# Swaps in a minibinder against a Pontibacter PepSY-like protein

The target was a putative beta-lactamase-inhibitor-like PepSY-like domain-containing protein from Pontibacter.

Target sequence: MKLMTMSFLAASFFSLSTLPFIDQDQDIPQSEVPSVVLNALSSAYPNAASVEWEKVKDIYEAEFDIDTKEYTVQLSATGTILQTKQDLGDTELPEAVKSAIAANYKNYKLDDADLLEKDGRQYYQVELDGRLKDKKLVLDAAGKEQNNVSYWD

Starting binder: PPQQQQKLKQLVKERRRLRRQLRRFMRRNPKGNNRRVRRRKKQMKRRLKEMREEMKELMQQLSQ

In silico complex, binder last:
């Protein structure tokens, strides 16, 4: 993870108080990822190469590209895939989703979209750009907002 | 390796670095709606989208 975890645990020369901010997210080398997590990822994505890992508390996140598509996969420490997302291009949103956005968010522009998979279901998460603030939405393929599914940053 | 292959490899690495920076920025700013945070987020996202399109073009050229 950042300078704090590597250098500052030796710490006689840098204290935690000398860092501008301590980040909860840690880049970790693959050697620090539990074998069960590595195996779960490789089983689900056998063509994932050069995977970058982060740890957030007890949750592991893998990031990689396949054919220029960005994938992010979240796994528990016991190797359960909790959710996945993949970037969507310009035209990959269902028409029902685009129509729902246009109807309900007239003063917003589509800024970002991902295909989100969680609990065996697929959703479309979008970020909308407004003049004063952004909106983050999760919708199903029919364009119905899913208030019980969290947008995944 | 051809210049296009090396450019693609470098672009992949740079894009991954920027993605990590954006993710950490958003986690430090979880509500994300003040003007300064929104502007910085948009800049990073715009650059990431540009890089994705460059990668697509390079991949298409290499497959021809």
């Amino acid at each position: 993870m950042k300078l704090m975890t590597m250098s500052f645990l030796a710490a006689s020369f840098f204290s935690l108080s000398t860092l501008p901010f301590i980040d909860q997210d840690q880049d970790i080398p693959q050697s620090e990822v539990p074998s069960v997590v590595l195996n779960a990822l490789s089983s689900a994505y056998p063509n994932a190469a050069s995977v970058e890992w982060e740890k957030v508390k007890d949750i592991y996140e893998a990031e990689f590209d396949i054919d220029t598509k960005e994938y992010t996969v979240q796994l528990s420490a016991t190797g359960t895939i909790l959710q996945t997302k993949q970037d969507l291009g310009d035209t990959e949103l269902p028409e029902a989703v685009k129509s729902a956005i246009a109807a309900n968010y007239k003063n917003y522009k589509l800024d970002d979209a991902d295909l989100l998979e969680k609990d065996g279901r697929q959703y479309y998460q979008v970020e909308l750009d407004g003049r004063l603030k952004d909106k983050k939405l999760v919708l199903d393929a029919a364009g119905k907002e899913q208030n019980n599914v969290s947008y995944w940053d | 390796p051809p210049q296009q292959q090396q450019k693609l490899k470098q672009l992949v690495k740079e894009r991954r670095r920027l993605r990590r920076q954006l993710r950490r920025f958003m986690r430090r700013n979880p509500k994300g709606n003040n003007r300064r945070v929104r502007r910085r987020k948009k800049q990073m996202k715009r650059r990431l989208k540009e890089m994705r399109e460059e990668m697509k073009e390079l991949m298409q050229q290499l497959s021809q």

All structures and outcomes here came from computational prediction, and none was measured.

## Round 1: glycine in place of Asn33, histidine in place of Met55

The binder's loop residue Asn33 lay against the target's Lys133 and hydrogen-bonded to the Asp134 backbone. Met55, in binder helix 2, grazed the target's Thr68. With both swaps, the binder was predicted to engage the target as tightly as the reference (the best design so far, here the starting one), so neither was kept.

Gly33 made no lasting contact, while His55 rested against the target's Asp65. The losses and gains may have cancelled.

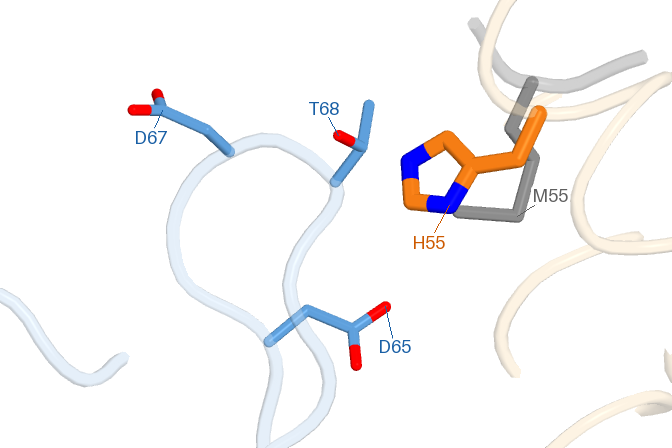
Histidine in place of Met55 near Asp65, Asp67 and Thr68, with the old side chain gray, the new one orange and target residues blue. Here and below, any dashes link polar atoms that lie close in one sampled model; some don't hold up in repeat predictions, and the text doesn't count them.

## Round 2: lysine in place of Arg16

Arg16, in binder helix 1, hydrogen-bonded to the target's Ser50 backbone and leaned on Glu52. Predicted affinity after the swap was unchanged, and the reference stood.

Lysine reproduced both contacts, so another long, positive side chain apparently sufficed in this setting.

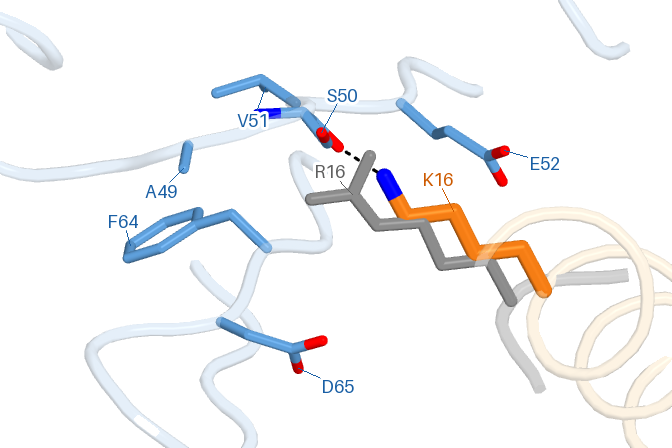
Lysine in place of Arg16, with the target's Ser50, Glu52, Phe64 and Asp65.

## Round 3: methionine in place of Arg38

From binder helix 2, Arg38 formed salt bridges with the target's Asp129 and Asp134, hydrogen-bonded to the Gly130 and Leu132 backbone, and lay against Leu132 and Lys133. The computed call on methionine was better, and this became the reference.

Met38 only brushed Leu132, but the binder's Lys45 picked up Asp129 and Asp134, while its Lys42 let go of Asp129. Removing the arginine may have eased crowding among positive charges competing for the same carboxylates.

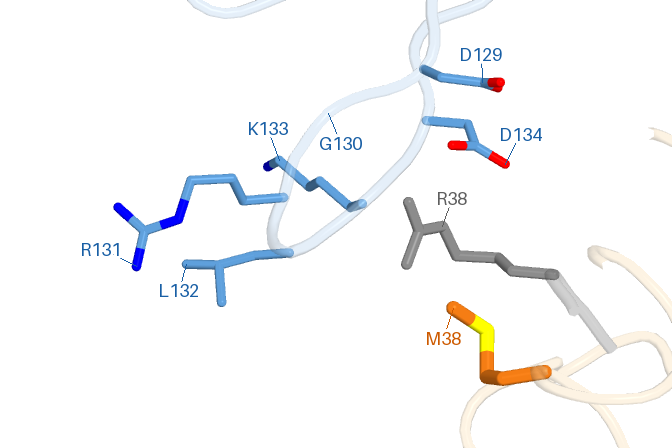
Methionine in place of Arg38, beside the target stretch from Asp129 to Asp134.

## Round 4: isoleucine in place of Arg40

Arg40, also in binder helix 2, had no persistent contact with the target. Isoleucine there was predicted to strengthen binding and was carried forward.

Ile40 made no lasting contact either, so the interface offered no explanation. Less charge repulsion within the binder was one possibility.

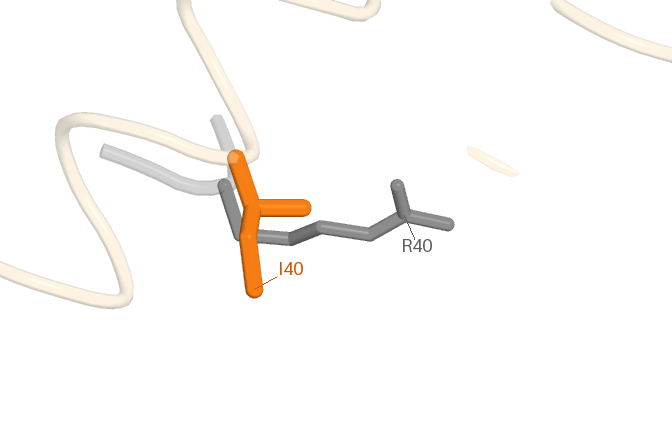
Isoleucine in place of Arg40, with no target residue near enough to draw.

## Round 5: valine in place of Met59

Near the end of binder helix 2, Met59 rested on the target's Thr68. The valine variant was modelled as engaging the target less tightly than the reference and was dropped.

Val59 scarcely reached Thr68, and the binder shifted. A short, branched side chain probably could not span the gap as methionine had.

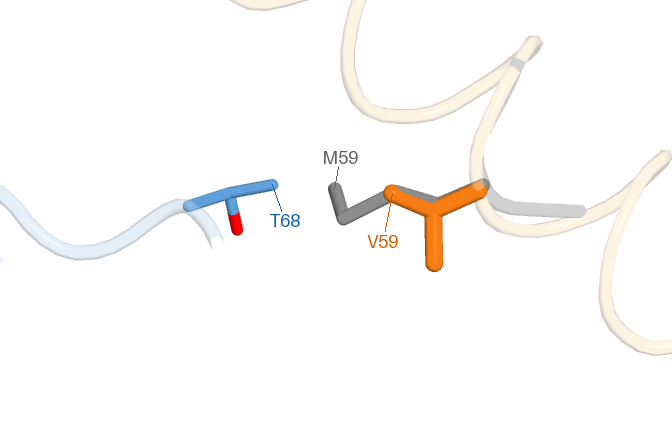
Valine in place of Met59 near the target's Thr68, with the old binder overlaid on the new pose.

## Round 6: lysine in place of Arg20

In the reference, Arg20 of binder helix 1 formed salt bridges with the target's Glu52, Glu54 and Glu63 and lay along Glu54. Expected affinity with lysine was unchanged, so arginine stayed.

Lys20 paired with the target's Asp27 and Glu52. With so many carboxylates nearby, a positive charge could apparently change partners at little cost.

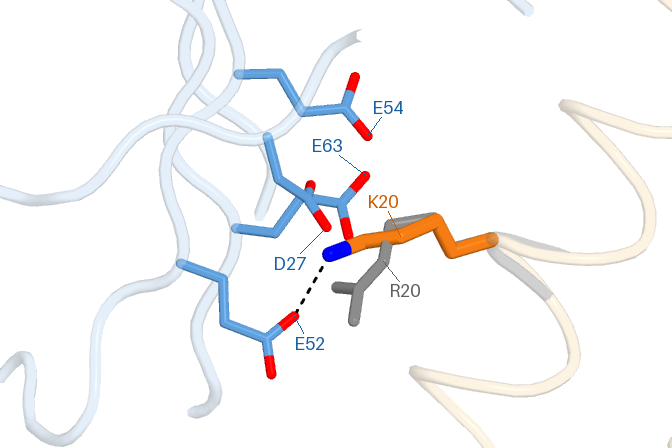
Lysine in place of Arg20 among the target's Asp27, Glu52, Glu54 and Glu63, with the old binder superposed on the new pose.

## Round 7: aspartate in place of Arg52

The binder's Arg52, in helix 2, made a salt bridge to the target's Asp87. The prediction for aspartate came out worse, and the swap was discarded.

Asp52 found no partner, and the binder's Arg19 also lost hold of Asp87. Bringing a negative charge toward this acidic surface was the likely problem.

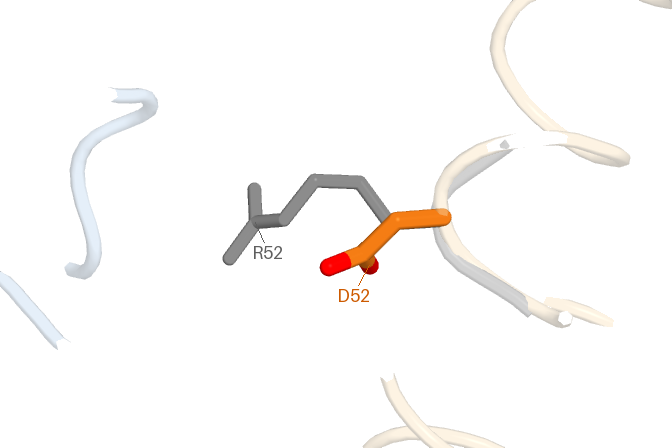
Aspartate in place of Arg52, with the old binder overlaid on the new pose and no target residue within drawing range.

## Round 8: leucine in place of Lys13, aspartate in place of Lys31

Lys13, in binder helix 1, hydrogen-bonded to the target's Ser50, while Lys31 in the binder's loop had no regular partner. Together, the swaps strengthened predicted binding, and both entered the reference.

Leu13 lightly touched the target's Ser50 and Glu52, and Asp31 stayed off the interface. These contacts did not explain the gain, and neither swap could be credited alone.

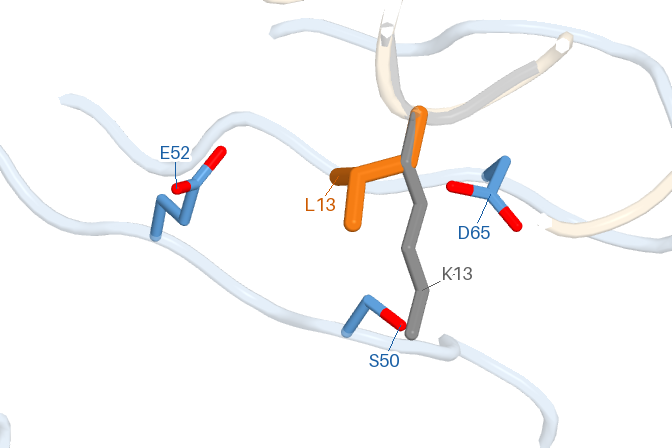
Leucine in place of Lys13, near the target's Ser50, Glu52 and Asp65.

## Round 9: tyrosine in place of Arg16

By now the binder's Arg16 held the target's Ser50 backbone, formed salt bridges with Glu52 and Asp65, and lay against Glu63, Phe64 and Glu70. The binder bearing tyrosine was predicted to engage the target far less tightly than the reference and was set aside.

Tyr16 only leaned on Glu52. The pose moved, pulling the binder's Leu8 and Val12 off the target's Thr68. Unlike lysine earlier, a bulky neutral ring probably lacked the charge and flexibility this site favored.

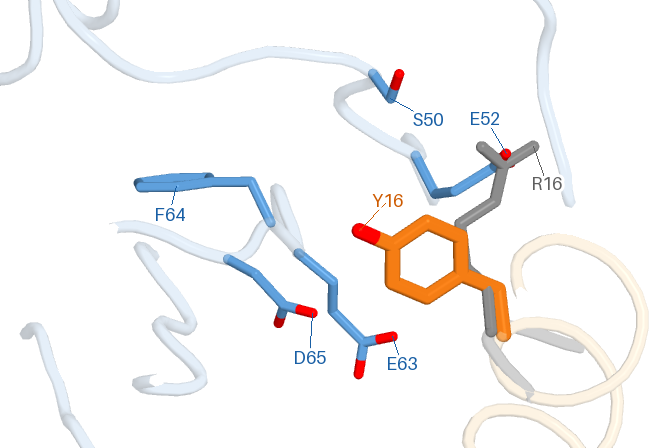
Tyrosine in place of Arg16 near the target's Ser50, Glu52, Glu63, Phe64 and Asp65, with the old binder superposed on the new pose.

## Round 10: aspartate in place of Arg20

The binder's Arg20 was paired with the target's Glu52 and Glu63. Computed affinity after this swap was sharply reduced, and the reference was retained.

No reliable bound arrangement emerged, so new contacts could not be assigned. Since lysine had been tolerated, repulsion between aspartate and the target's carboxylates was the natural inference.

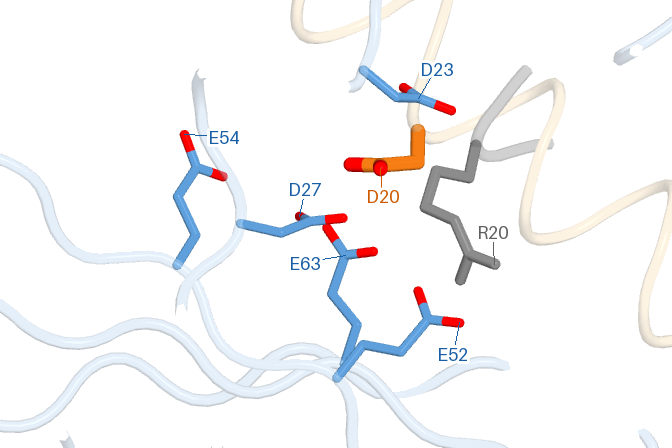
Aspartate in place of Arg20, with the target's Asp23, Asp27, Glu52, Glu54 and Glu63.

## Round 11: histidine in place of Met55, valine in place of Met59

Both binder methionines faced the target's Thr68, with Met55 just touching it and Met59 resting on it. The modelled verdict on the pair was worse, and neither was adopted.

His55 packed against Thr68 and hydrogen-bonded to its side chain and backbone, but Val59 again hardly reached it. The binder's Arg19 also lost the target's Glu70. Given round 5, valine was the likelier cause, and the new hydrogen bonds apparently did not compensate.

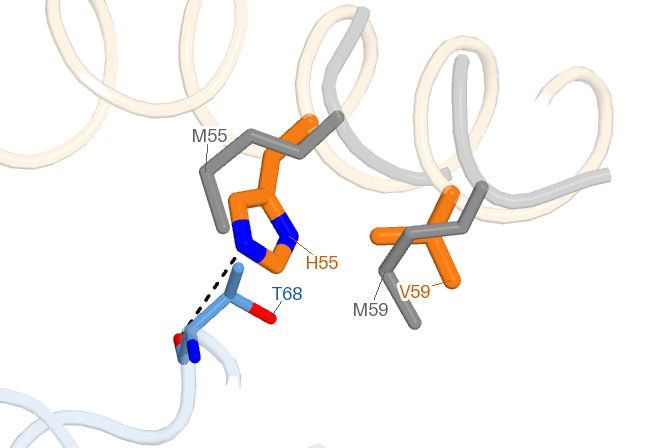
Histidine in place of Met55 and valine in place of Met59, beside the target's Thr68.

## Round 12: tyrosine in place of Arg23

Arg23, in binder helix 1, formed salt bridges with the target's Glu54 and Glu63 and lay against Asp153. Tyrosine weakened predicted binding and was not kept.

The ring preserved the Asp153 contact, but the salt bridges disappeared and the binder moved. Packing alone seemed a poor substitute for charge here.

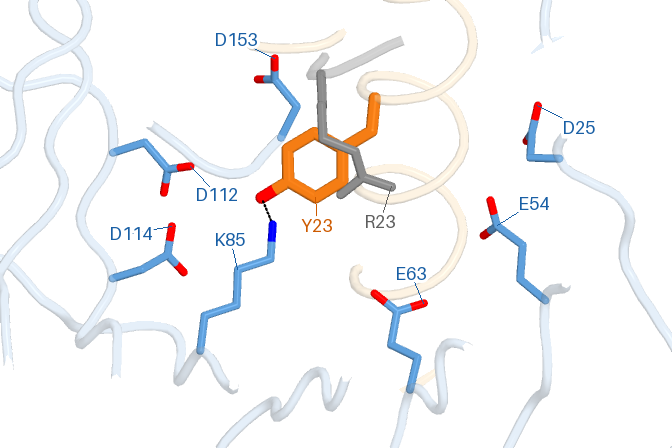
Tyrosine in place of Arg23, with target residues including Glu54, Glu63 and Asp153.

## Round 13: glutamate in place of Leu13, arginine in place of Lys45

The binder's Leu13 skimmed the target's Ser50 and Glu52, while its Lys45 paired with Asp111, Glu127, Asp129 and Asp134. The variant was expected to engage the target much less tightly than the reference, which stayed in place.

In a shifted pose, Glu13 had no stable contact and the binder's Arg17 lost Glu52. Arg45 kept Asp111 and Glu127 and touched Asp112, but missed Asp129 and Asp134. Repulsion at position 13, a poorer fit at 45, or both could have been responsible.

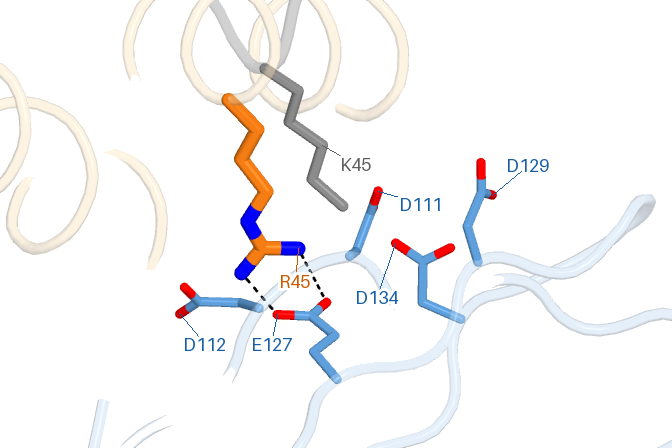
Arginine in place of Lys45, among the target's Asp111, Asp112, Glu127, Asp129 and Asp134.

## Round 14: alanine in place of Lys49, glutamine in place of Arg52

These residues of binder helix 2 formed salt bridges, Lys49 with the target's Asp111 and Arg52 with Asp87. Predicted affinity after both swaps was essentially unchanged, and the reference remained.

The pose shifted, and neither new residue held a target contact. Both bridges thus looked dispensable, suggesting that the penalty in round 7 came from aspartate itself more than from losing arginine.

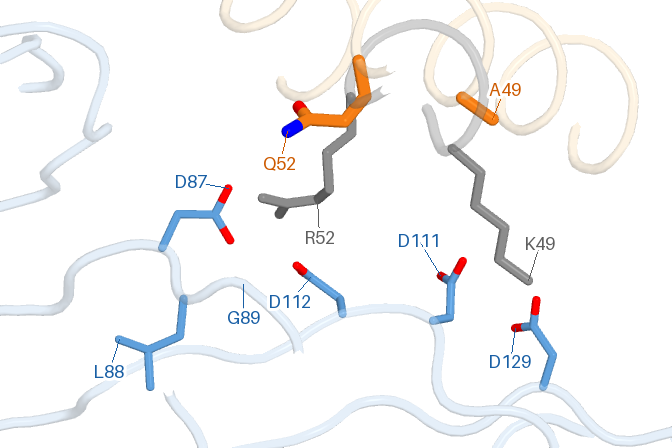
Alanine in place of Lys49 and glutamine in place of Arg52, with target residues including Asp87 and Asp111.

## Round 15: asparagine in place of Arg19

From binder helix 1, Arg19 packed against the target's Glu70 and Asp87 and formed salt bridges with them and with Asp112 and Asp114. The computed call on asparagine was far worse, and it was dropped.

Asn19 managed only a hydrogen bond to Glu70. The binder moved, and its Lys45 lost the target's Asp129 and Asp134. A short, neutral side chain probably could not hold this acidic cluster.

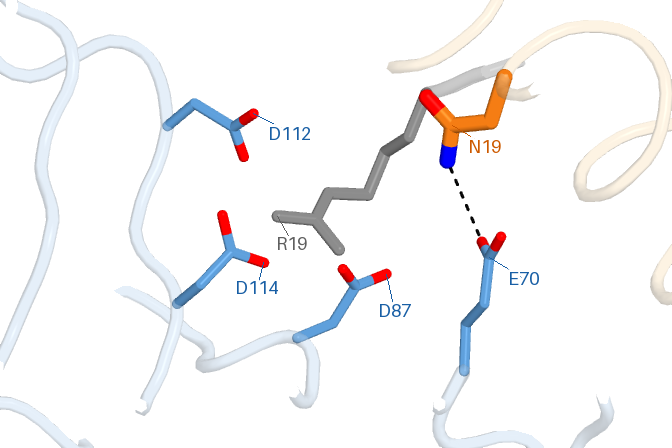
Asparagine in place of Arg19, facing the target's Glu70, Asp87, Asp112 and Asp114.

## Round 16: tryptophan in place of Arg17

Arg17, in binder helix 1, made a salt bridge to the target's Glu52. Tryptophan was modelled as weakening binding, so arginine stayed.

In an altered pose, Trp17 settled against the target's Met6 and Ile22. That hydrophobic contact apparently did not repay the lost charge.

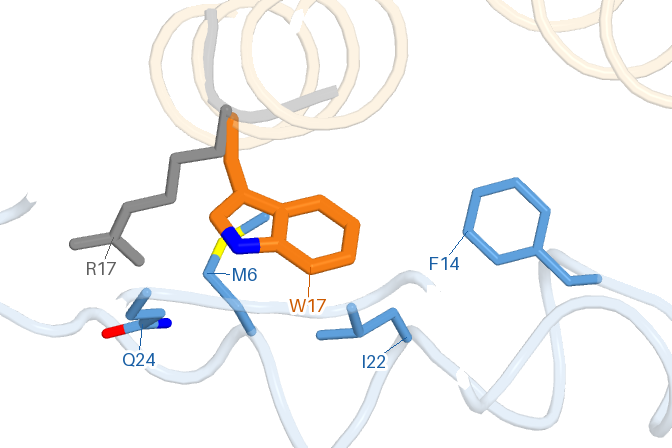
Tryptophan in place of Arg17 near the target's Met6, Phe14, Ile22 and Gln24, with the old binder overlaid on the new pose.

## Round 17: isoleucine in place of Lys41, valine in place of Arg52

In binder helix 2, Lys41 paired with the target's Asp134 and Arg52 with Asp87. The binder carrying both swaps was predicted to engage the target less tightly than the reference and was discarded.

Neither new side chain maintained a contact, and the pose changed. Because the Arg52 bridge had looked expendable, losing Lys41 was a plausible cause, though valine's poor fit in helices could also have contributed.

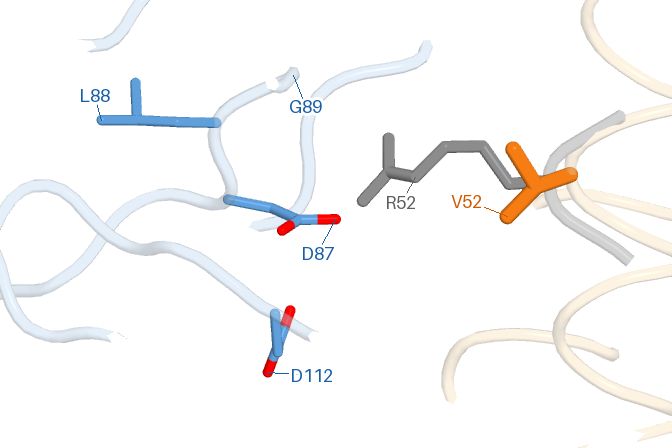
Valine in place of Arg52, near the target's Asp87, Leu88, Gly89 and Asp112.

## Round 18: asparagine in place of Arg17

This swap again replaced the binder's Arg17, partner of the target's Glu52. Expected affinity was greatly reduced, and the reference stood.

Asn17 made no lasting contact, the binder shifted, and its distant Lys45 lost the target's Asp129. Taken with round 16, this suggested that the positive charge helped seat the binder. Tryptophan's packing may have softened the same loss.

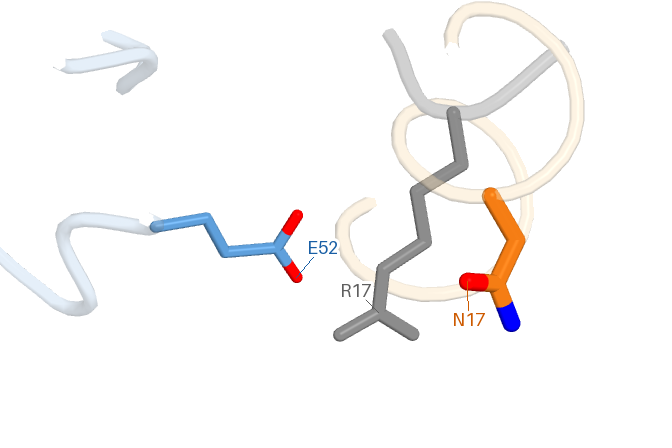
Asparagine in place of Arg17, with the target's Glu52.

## Round 19: lysine in place of Arg19, histidine in place of Arg27

The binder's Arg19 reached the target's Glu70, Asp87, Asp112 and Asp114, while Arg27, late in helix 1, paired with Asp25. The prediction for the two swaps showed no real difference, and neither was adopted.

Lys19 kept the salt bridges to Glu70 and Asp87, and His27 had no steady partner. Length and positive charge seemed to be the essentials at position 19, while the Asp25 bridge looked optional.

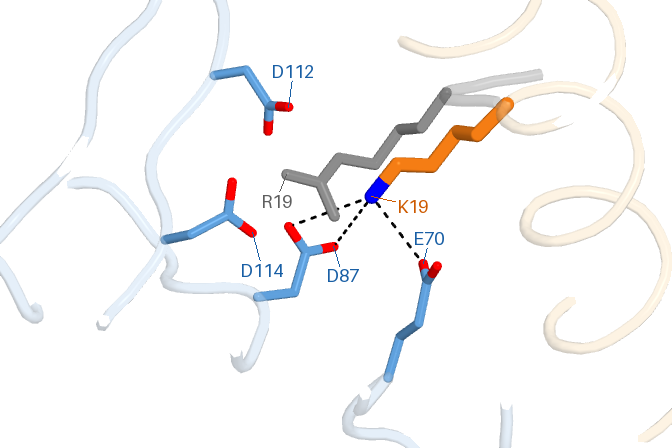
Lysine in place of Arg19, facing the target's Glu70, Asp87, Asp112 and Asp114.

## The final design

The best design came from round 8, with leucine in place of Lys13, aspartate in place of Lys31, methionine in place of Arg38 and isoleucine in place of Arg40. It was predicted to bind far better than the starting design, with a confidently modelled interface.

Final binder: PPQQQQKLKQLVLERRRLRRQLRRFMRRNPDGNNRRVMRIKKQMKRRLKEMREEMKELMQQLSQ

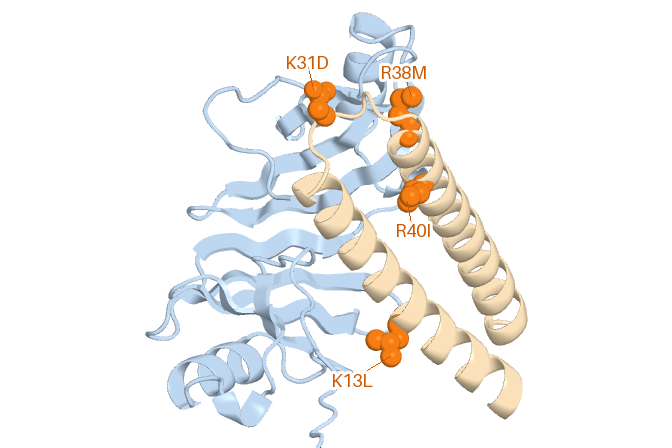
The final complex, with the target pale blue, the binder pale orange and side chains that differ from the start as orange spheres.

## What this target wants from a binder

The predictions favored long, positive side chains on binder helix 1, facing the target's acidic strands. Arg16, Arg17, Arg19, Arg20 and Arg23 carried this interface, reaching target residues such as Glu52, Glu54, Glu63, Asp65, Glu70 and Asp87. Lysine was tolerated at 16, 19 and 20, whereas every neutral or acidic replacement among these positions lowered predicted binding.

On binder helix 2, the models favored methionine over valine at 59, against the target's Thr68. Less certainly, since they were only changed in pairs, they favored lysines at 41 and 45 for the acidic patch around the target's Asp134. Binder charges at 27, 49 and 52 looked optional.

More positive charge was not always preferred, as every retained swap removed an arginine or lysine outside those key positions. The main things to avoid, by these predictions, were acidic residues facing the target's carboxylates and aromatic or short neutral residues in place of the central arginines.